A binder for the DUF427 domain-containing protein of Alphaproteobacteria faced a mixed chemical problem. The site combined proline-rich loops, aromatic rings, charged side chains and exposed backbone, so a partner had to cover nonpolar surface while satisfying the polar groups scattered through it.

The target sequence was: MPQDILEQAGTPDHPITVERAPGRVTLSAKGTKLAETADALILREGRYPPTYYIPKSTLPKDLLEQASKVTHCPYKGDATHWKATLADGQGIDPIAWSYENPIQGMTSIQGYLGFYISAFDGVFDPPPQ

The starting design, a 63-residue minibinder with two helices and a short tail, was: QSEEEEEEAAMDAFAEVMEKILEAIDELIEIVPESKFPELKRRLRRLRNYAYKIYAAAFEDRP

Modelled complex:
């Protein structure tokens, strides 16, 4: 296995890998920084573009409020969803998800958020690779 | 050959081409010297972000 891969799951037709992202990652919306961290993960899944998972602890206190949506991934578990009101007053529901009790084989993503990046004009810098 | 199989093959091809597009834009960004062409480099980075969002939206940002 490559020395940087933390976890691996899925199938040959739908592979999933989790790695540490190199360096610092910034998430912003409309020029406002939401998070900055050196502890991001990169999740790669099937034919989807790679994405960052961001430690929930790096987001501003009280930005996120639990939303009603719940989804299930057979490899990651049940995703809790989060909504937010951005600095310009725009409400985004949902903006993010987290696996509060991830399935064995994906425990590295516990405590991390994935983001609906297209729903709120979000920008990762550097872009995920 | 069903419509579902044709649609899946099309989206697999879309993903493959989008990965090549992102890679090509990354190569352009690397090529452009910041000191002489800072605005061109900034615009290429914006292009990279837009392309990534198109790719992500096509597959409905997934938990």
């Amino acid at each position: 296995m490559p020395q940087d891969i933390l976890e691996q799951a899925g199938t040959p037709d739908h592979p999933i890998t989790v790695e540490r992202a190199p360096g610092r990652v910034t998430l912003s919306a409309k020029g406002t920084k939401l998070a900055e961290t050196a502890d991001a993960l990169i999740l790669r899944e099937g034919r989807y573009p790679p994405t960052y998972y961001i430690p929930k602890s790096t987001l501003p206190k009280d930005l996120l409020e639990q939303a009603s949506k719940v989804t299930h991934c057979p490899y990651k578990g049940d995703a809790t969803h989060w909504k937010a009101t951005l600095a310009d007053g725009q409400g985004i529901d949902p903006i993010a998800w987290s696996y509060e009790n991830p399935i064995q084989g994906m425990t590295s993503i516990q405590g991390y958020l994935g983001f609906y990046i297209s729903a709120f004009d979000g920008v990762f810098d550097p872009p995920p690779q | 050959q069903s419509e579902e199989e044709e649609e899946e093959a099309a989206m697999d091809a879309f993903a493959e081409v989008m990965e090549k597009i992102l890679e090509a834009i990354d190569e352009l960004i690397e090529i452009v010297p910041e000191s002489k062409f800072p605005e061109l480099k900034r615009r290429l980075r914006r292009l990279r972000n837009y392309a990534y969002k198109i790719y992500a939206a096509a597959f409905e940002d997934r938990p």

All structures were predicted, and each effect came from comparing computed interfaces rather than from measurement. Every variant carried one swap in the binder and was judged against the baseline, the best design up to that point.

The first variant, Tyr52Phe, removed a hydroxyl from the binder's second helix. The tyrosine had rested on target Pro49 and Pro128 and hydrogen-bonded to the backbone of target Pro50. The swap was expected to reduce affinity greatly. Phenylalanine lay against those same prolines but could not form the bond, and binder Lys53 lost its salt bridge to target Asp121. The hydroxyl probably fixed the ring in place.

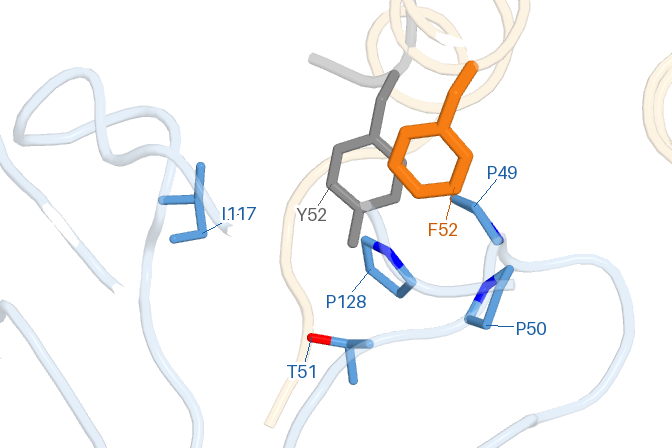
Tyr52Phe near target Pro49, Pro50 and Pro128, with the old side chain gray, the new one orange and target residues blue. Throughout, dashed lines are the polar contacts of just the one model drawn; the text goes by what most predictions agree on, which may be fewer bonds.

Tyr52Trp put a larger ring in the same spot among the target's prolines. Predicted affinity hardly moved, and tyrosine stayed. Tryptophan kept the bond to target Pro50 and packed against Thr51, Ile117, Phe124 and Pro128. Its indole NH could plausibly stand in for the hydroxyl as a donor.

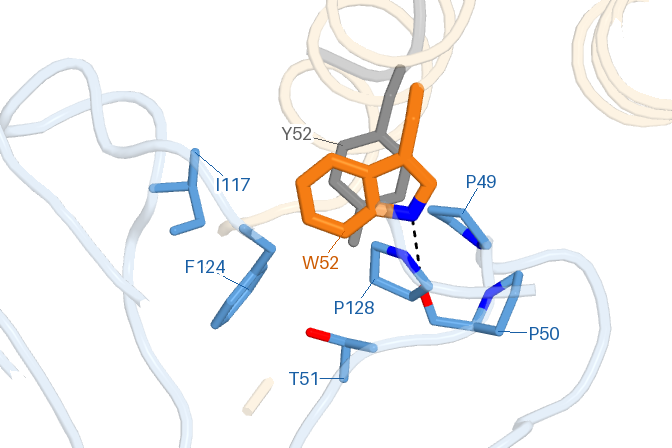
Tyr52Trp with target Pro50, Thr51, Ile117, Phe124 and Pro128.

On the first helix, Glu8Tyr replaced an acid that formed a salt bridge with target Arg47. Affinity was expected to remain about the same, so the swap was not adopted. The tyrosine lay against that arginine and hydrogen-bonded to it through its own backbone, apparently offsetting the lost charge pair.

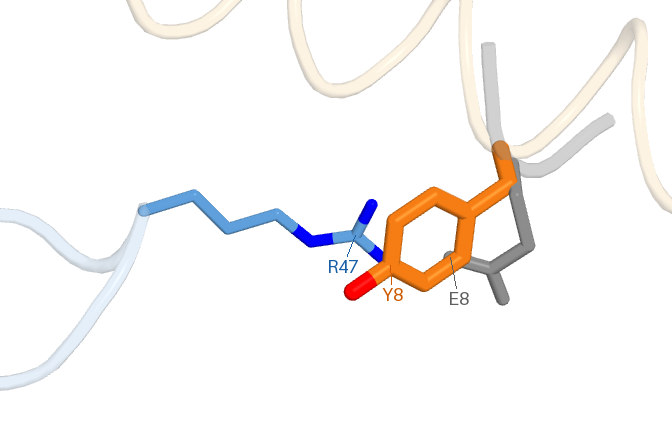
Glu8Tyr beside target Arg47.

Tyr52Val exchanged the ring that met target Pro49, Pro50 and Pro128 for a small branched group. A large reduction in affinity was expected. No reliable binding arrangement emerged, so new contacts could not be assigned, but valine offered neither a flat face nor a side-chain donor.

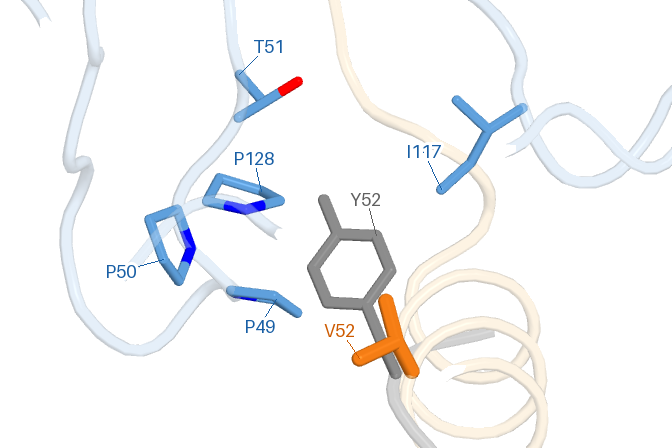
Tyr52Val with target Pro49, Pro50 and Pro128.

Asp12Gly removed the other first-helix acid paired with target Arg47. This was expected to reduce affinity. Glycine only grazed the arginine, and the missing salt bridge was the likely cost, although glycine also tends to loosen helices.

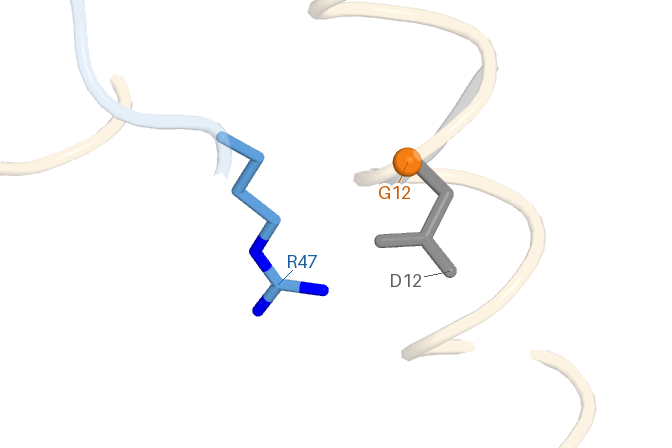
Asp12Gly beside target Arg47.

With Tyr52Arg, a flexible cation took the place of the ring bonded to target Pro50. Predicted affinity fell steeply, and the complex could not be modelled with confidence. Since arginine is rich in donors, the series suggested that this position needed an aromatic ring and a donor together.

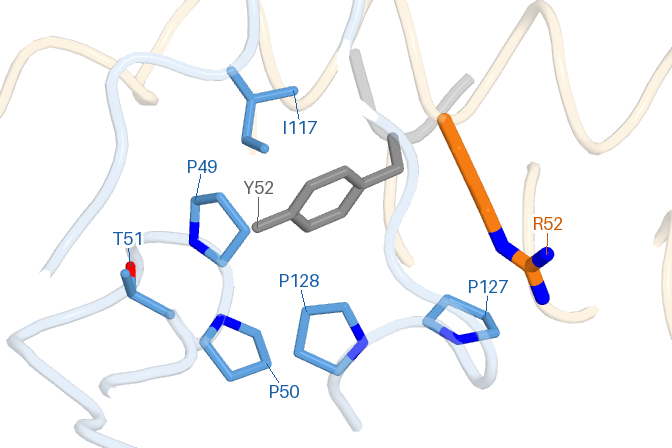
Tyr52Arg with target Pro49, Pro50, Pro127 and Pro128.

In the binder's tail, Asp61Ala removed a carboxylate. The aspartate had packed against target Tyr116 and hydrogen-bonded to both the backbone and the side chain of target Ser118. The variant was expected to bind more weakly. Alanine merely brushed target Thr51, Trp97, Phe115 and Tyr116, which probably could not repay the lost bonds.

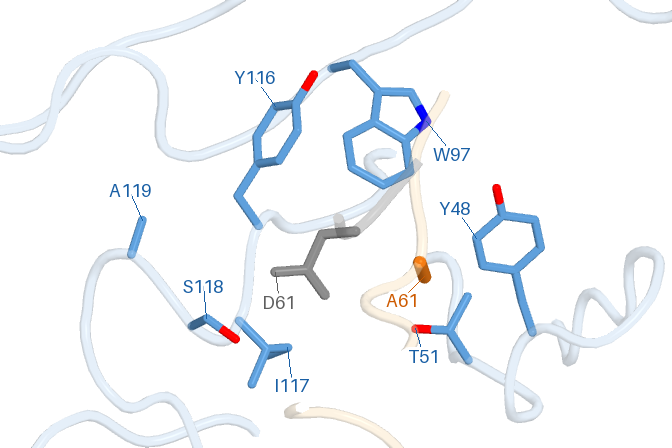
Asp61Ala with target Trp97, Tyr116 and Ser118.

Ala56Lys lengthened a second-helix residue that had scarcely reached target Pro49 and Ile117. No appreciable change in affinity was expected, and alanine remained. Lysine packed against target Pro49, but binder Tyr52 lost its contact there and binder Lys53 lost its bond to target Gly122. Gains and losses seemed to cancel.

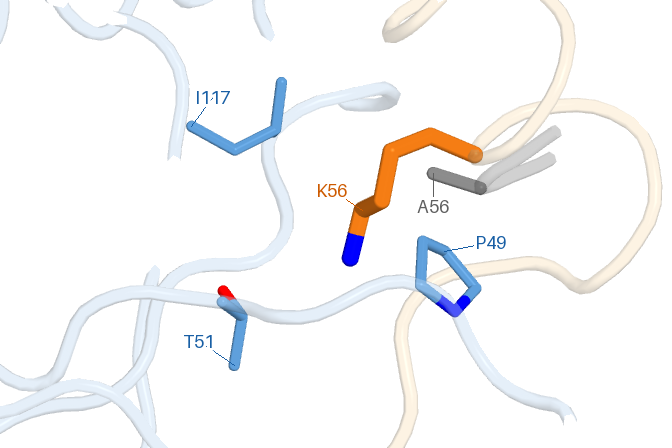
Ala56Lys with target Pro49 and Ile117.

Arg62Tyr changed a tail residue that both lay against target Tyr48 and hydrogen-bonded to it. The swap was expected to enhance affinity, and it entered the baseline. The new tyrosine kept the packing without the bond. A rigid ring may have suited its aromatic neighbor better than a mobile charged chain, though the contacts alone did not explain the gain.

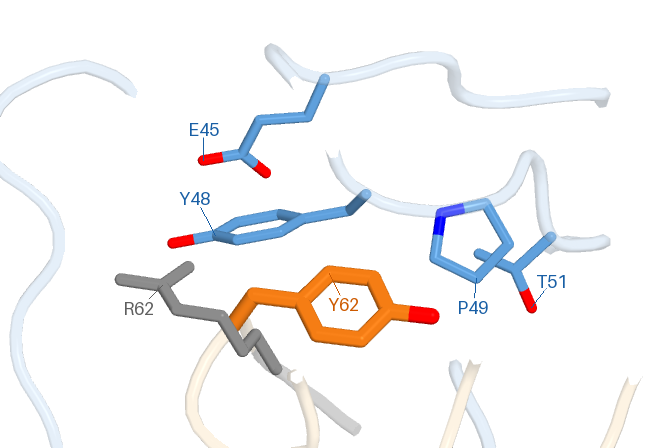
Arg62Tyr with target Glu45, Tyr48, Pro49 and Thr51.

Lys53Ile altered a second-helix residue that formed a salt bridge with target Asp121 and touched target Gly122, bonding to its backbone. Predicted affinity rose, and this swap was also carried forward. Isoleucine packed against target Ser118 and Asp121, while binder Asn49 took up the bond to Gly122. Exposed salt bridges are often worth little in water, so compact packing, with a neighbor supplying the hydrogen bond, was plausibly the better trade.

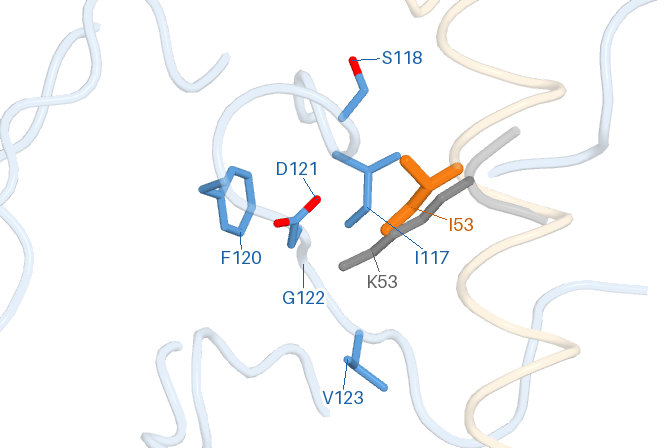
Lys53Ile with target Ser118, Asp121 and Gly122.

Tyr55Met replaced a second-helix ring that covered target Tyr48 and Pro49 and bonded to the backbone of target Arg47. A reduction in affinity was expected. Methionine retained only the proline contact, and binder Ala15 no longer packed against the arginine. The tyrosine had probably held this target loop through both its ring and its hydroxyl.

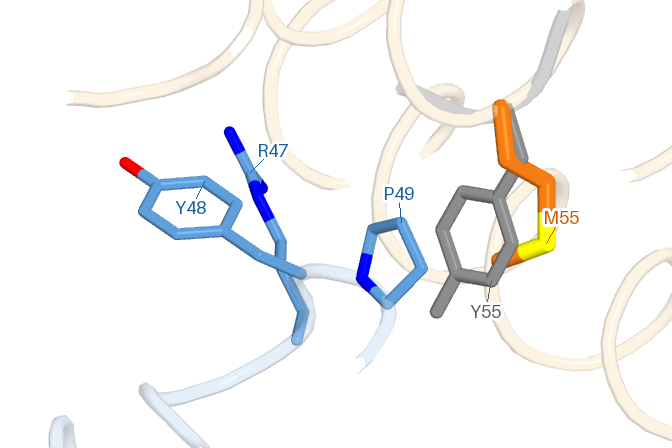
Tyr55Met with target Arg47, Tyr48 and Pro49.

Ala56Leu returned to the methyl group that fell just short of target Pro49 and Ile117. It was expected to enhance affinity and joined the baseline. Leucine packed against both residues. Binder Tyr52 also gained target Phe124, and binder Asp61 gained contact with target Trp97 and a bond to the Ile117 backbone. A branched nonpolar group apparently filled a gap that lysine, tried on an earlier baseline, had bridged only partly.

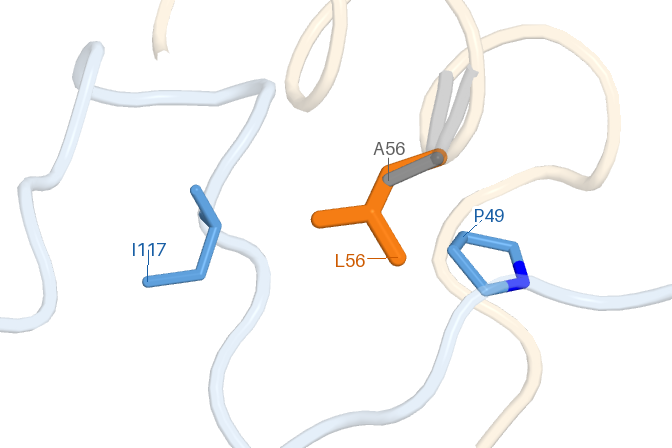
Ala56Leu with target Pro49 and Ile117.

Asn49Gln extended the binder amide that bonded to the backbone of target Gly122 and rested on target Val123. Predicted affinity was essentially unchanged, and asparagine was retained. Glutamine made the same contacts, suggesting room for an amide of either length.

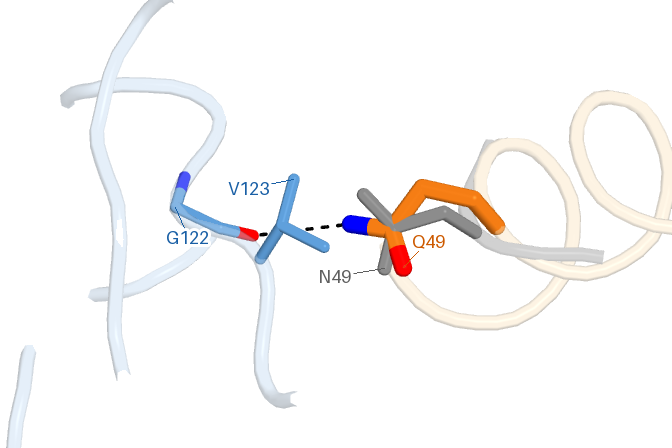
Asn49Gln with target Gly122 and Val123.

Arg48Lys kept the charge of a second-helix residue that lay on target Pro127. The swap was expected to reduce affinity sharply. Lysine still touched the proline, but binder Asn49 left target Gly122 and Val123, and binder Glu8 lost its salt bridge to target Arg47. The local contact did not account for so large an effect; the arginine may have helped set the binder's overall position.

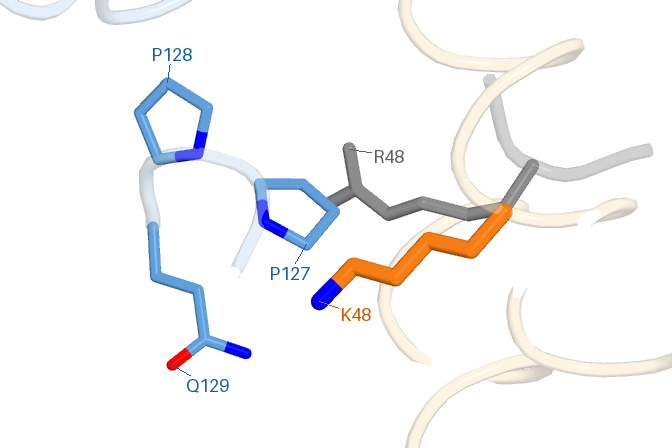
Arg48Lys with target Pro127, Pro128 and Gln129.

Asn49Trp placed a bulky ring where the binder's amide met target Gly122 and Val123. Much weaker binding was predicted. Tryptophan reached target Ile117, Val123, Phe124 and Pro127, yet the backbone bond vanished, binder Ile53 came away from target Ser118 and Asp121, and binder Tyr52 left Phe124. The ring seemed to gain its contacts by displacing its neighbors.

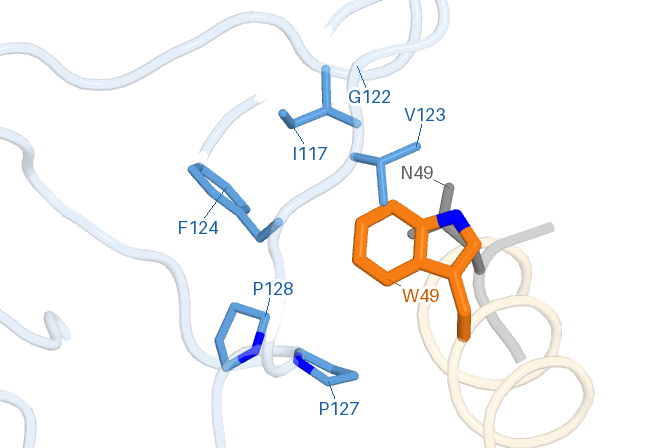
Asn49Trp with target Ile117, Val123, Phe124 and Pro127.

Arg48Ser shortened the binder side chain resting on target Pro127. Affinity was expected to drop substantially. Serine hardly reached target Pro127 or Gln129, and the Glu8 salt bridge and the Asn49 hydrogen bond of the binder again disappeared. Taken with the lysine result, this pointed to a need for arginine's length and flat guanidinium rather than charge alone.

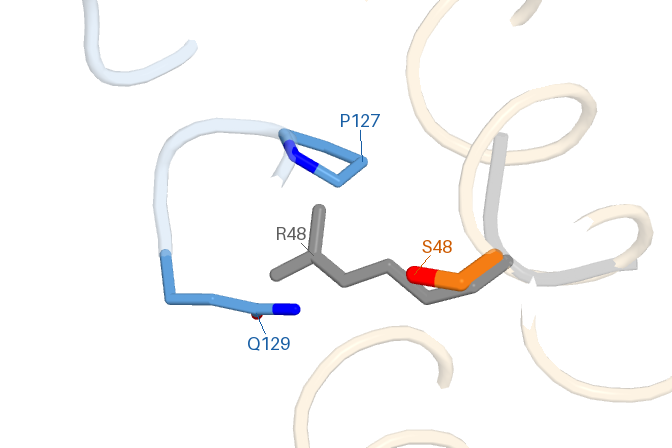
Arg48Ser with target Pro127 and Gln129, the old binder laid onto the new pose.

Phe59Leu removed a ring near the end of the second helix that packed against target Arg47 and Tyr48. The change was expected to reduce affinity. Leucine touched the same residues, but the tail's contacts shifted and binder Asp61 lost target Trp97. An aromatic face probably fitted the arginine and tyrosine more closely.

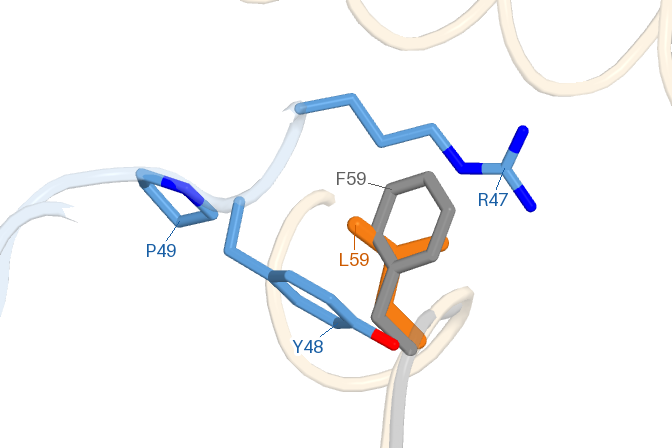
Phe59Leu with target Arg47, Tyr48 and Pro49.

Asp61Lys reversed the charge of a tail residue that by then packed against target Trp97, Tyr116 and Ser118 and hydrogen-bonded to Ile117 and Ser118. Predicted affinity suffered a large loss. Lysine found no lasting contact, and binder Tyr62 came off target Leu43 and Glu45. Like alanine, its side chain could not accept hydrogen bonds, and its length and charge may have added to the penalty.

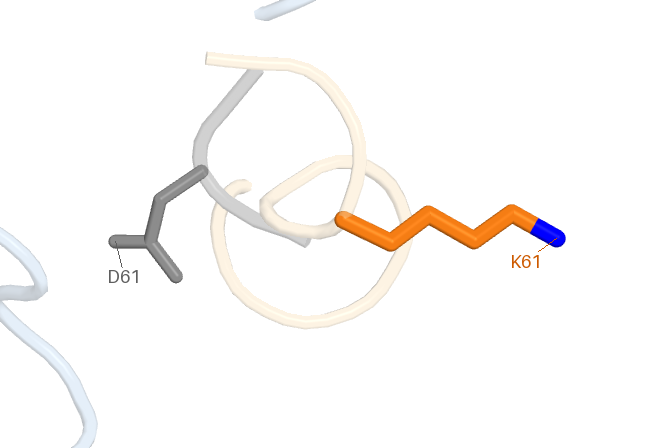
Asp61Lys, with the old binder laid onto the new pose and no target residue near enough to draw.

Tyr62His shrank a tail ring that, in this baseline, spanned target Leu43, Glu45, Tyr48, Pro49 and Thr51 and bonded to the Pro49 backbone. It was expected to reduce affinity. Histidine held only target Tyr48, and neighboring binder Asp61 lost target Trp97 and Ile117. Tyrosine's longer ring and hydroxyl seemed to fit here better than either histidine or the original arginine.

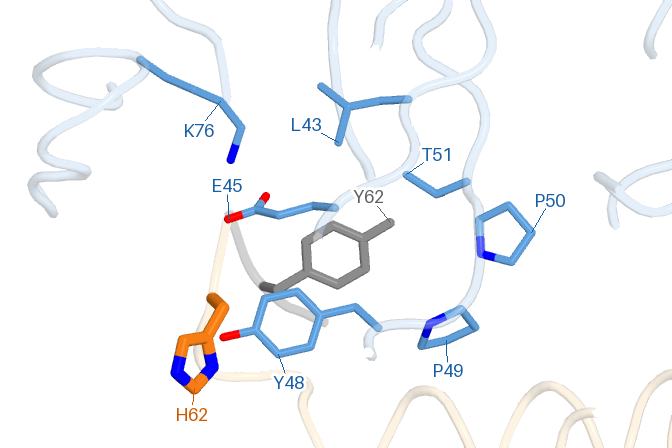
Tyr62His with target Leu43, Glu45, Tyr48, Pro49 and Thr51.

The best design overall combined Arg62Tyr, Lys53Ile and Ala56Leu. Its interface was modelled with confidence, and it was expected to bind far more strongly than the starting design.

Its sequence was: QSEEEEEEAAMDAFAEVMEKILEAIDELIEIVPESKFPELKRRLRRLRNYAYIIYLAAFEDYP

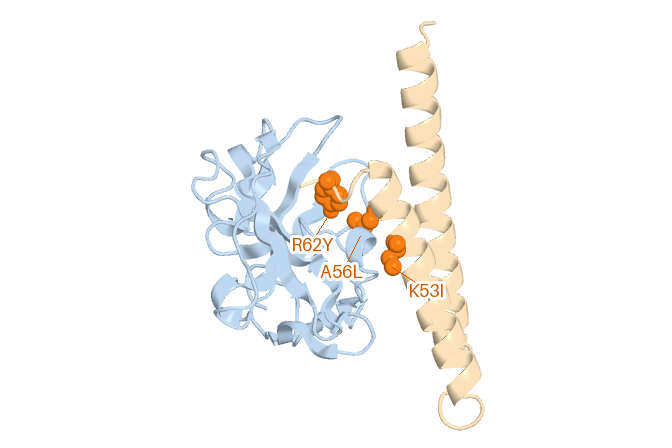
The final complex, with the target pale blue, the binder pale orange and the changed side chains as orange spheres.

The predictions favored a binder that laid aromatic rings along the target's loop from Arg47 to Pro50 while hydrogen-bonding to its backbone. Binder position 52 needed a ring with a donor, either tyrosine or tryptophan, while 55 and 62 did best with tyrosine and 59 with phenylalanine. Branched nonpolar side chains were preferred at binder positions 53 and 56, facing the target's Ile117 to Asp121 stretch and Pro49.

Around that core, the predictions favored binder Asp61 against target Ser118, binder Asp12 against target Arg47, binder Arg48 over target Pro127, and an amide at binder position 49 for the backbone of target Gly122. Binder position 8 tolerated glutamate or tyrosine. The changes to avoid were removing the ring or donor at 52, replacing the other interface rings with smaller or nonaromatic groups, losing the acids at 12 and 61, crowding 49 with a bulky ring, and treating lysine as a substitute for arginine at 48.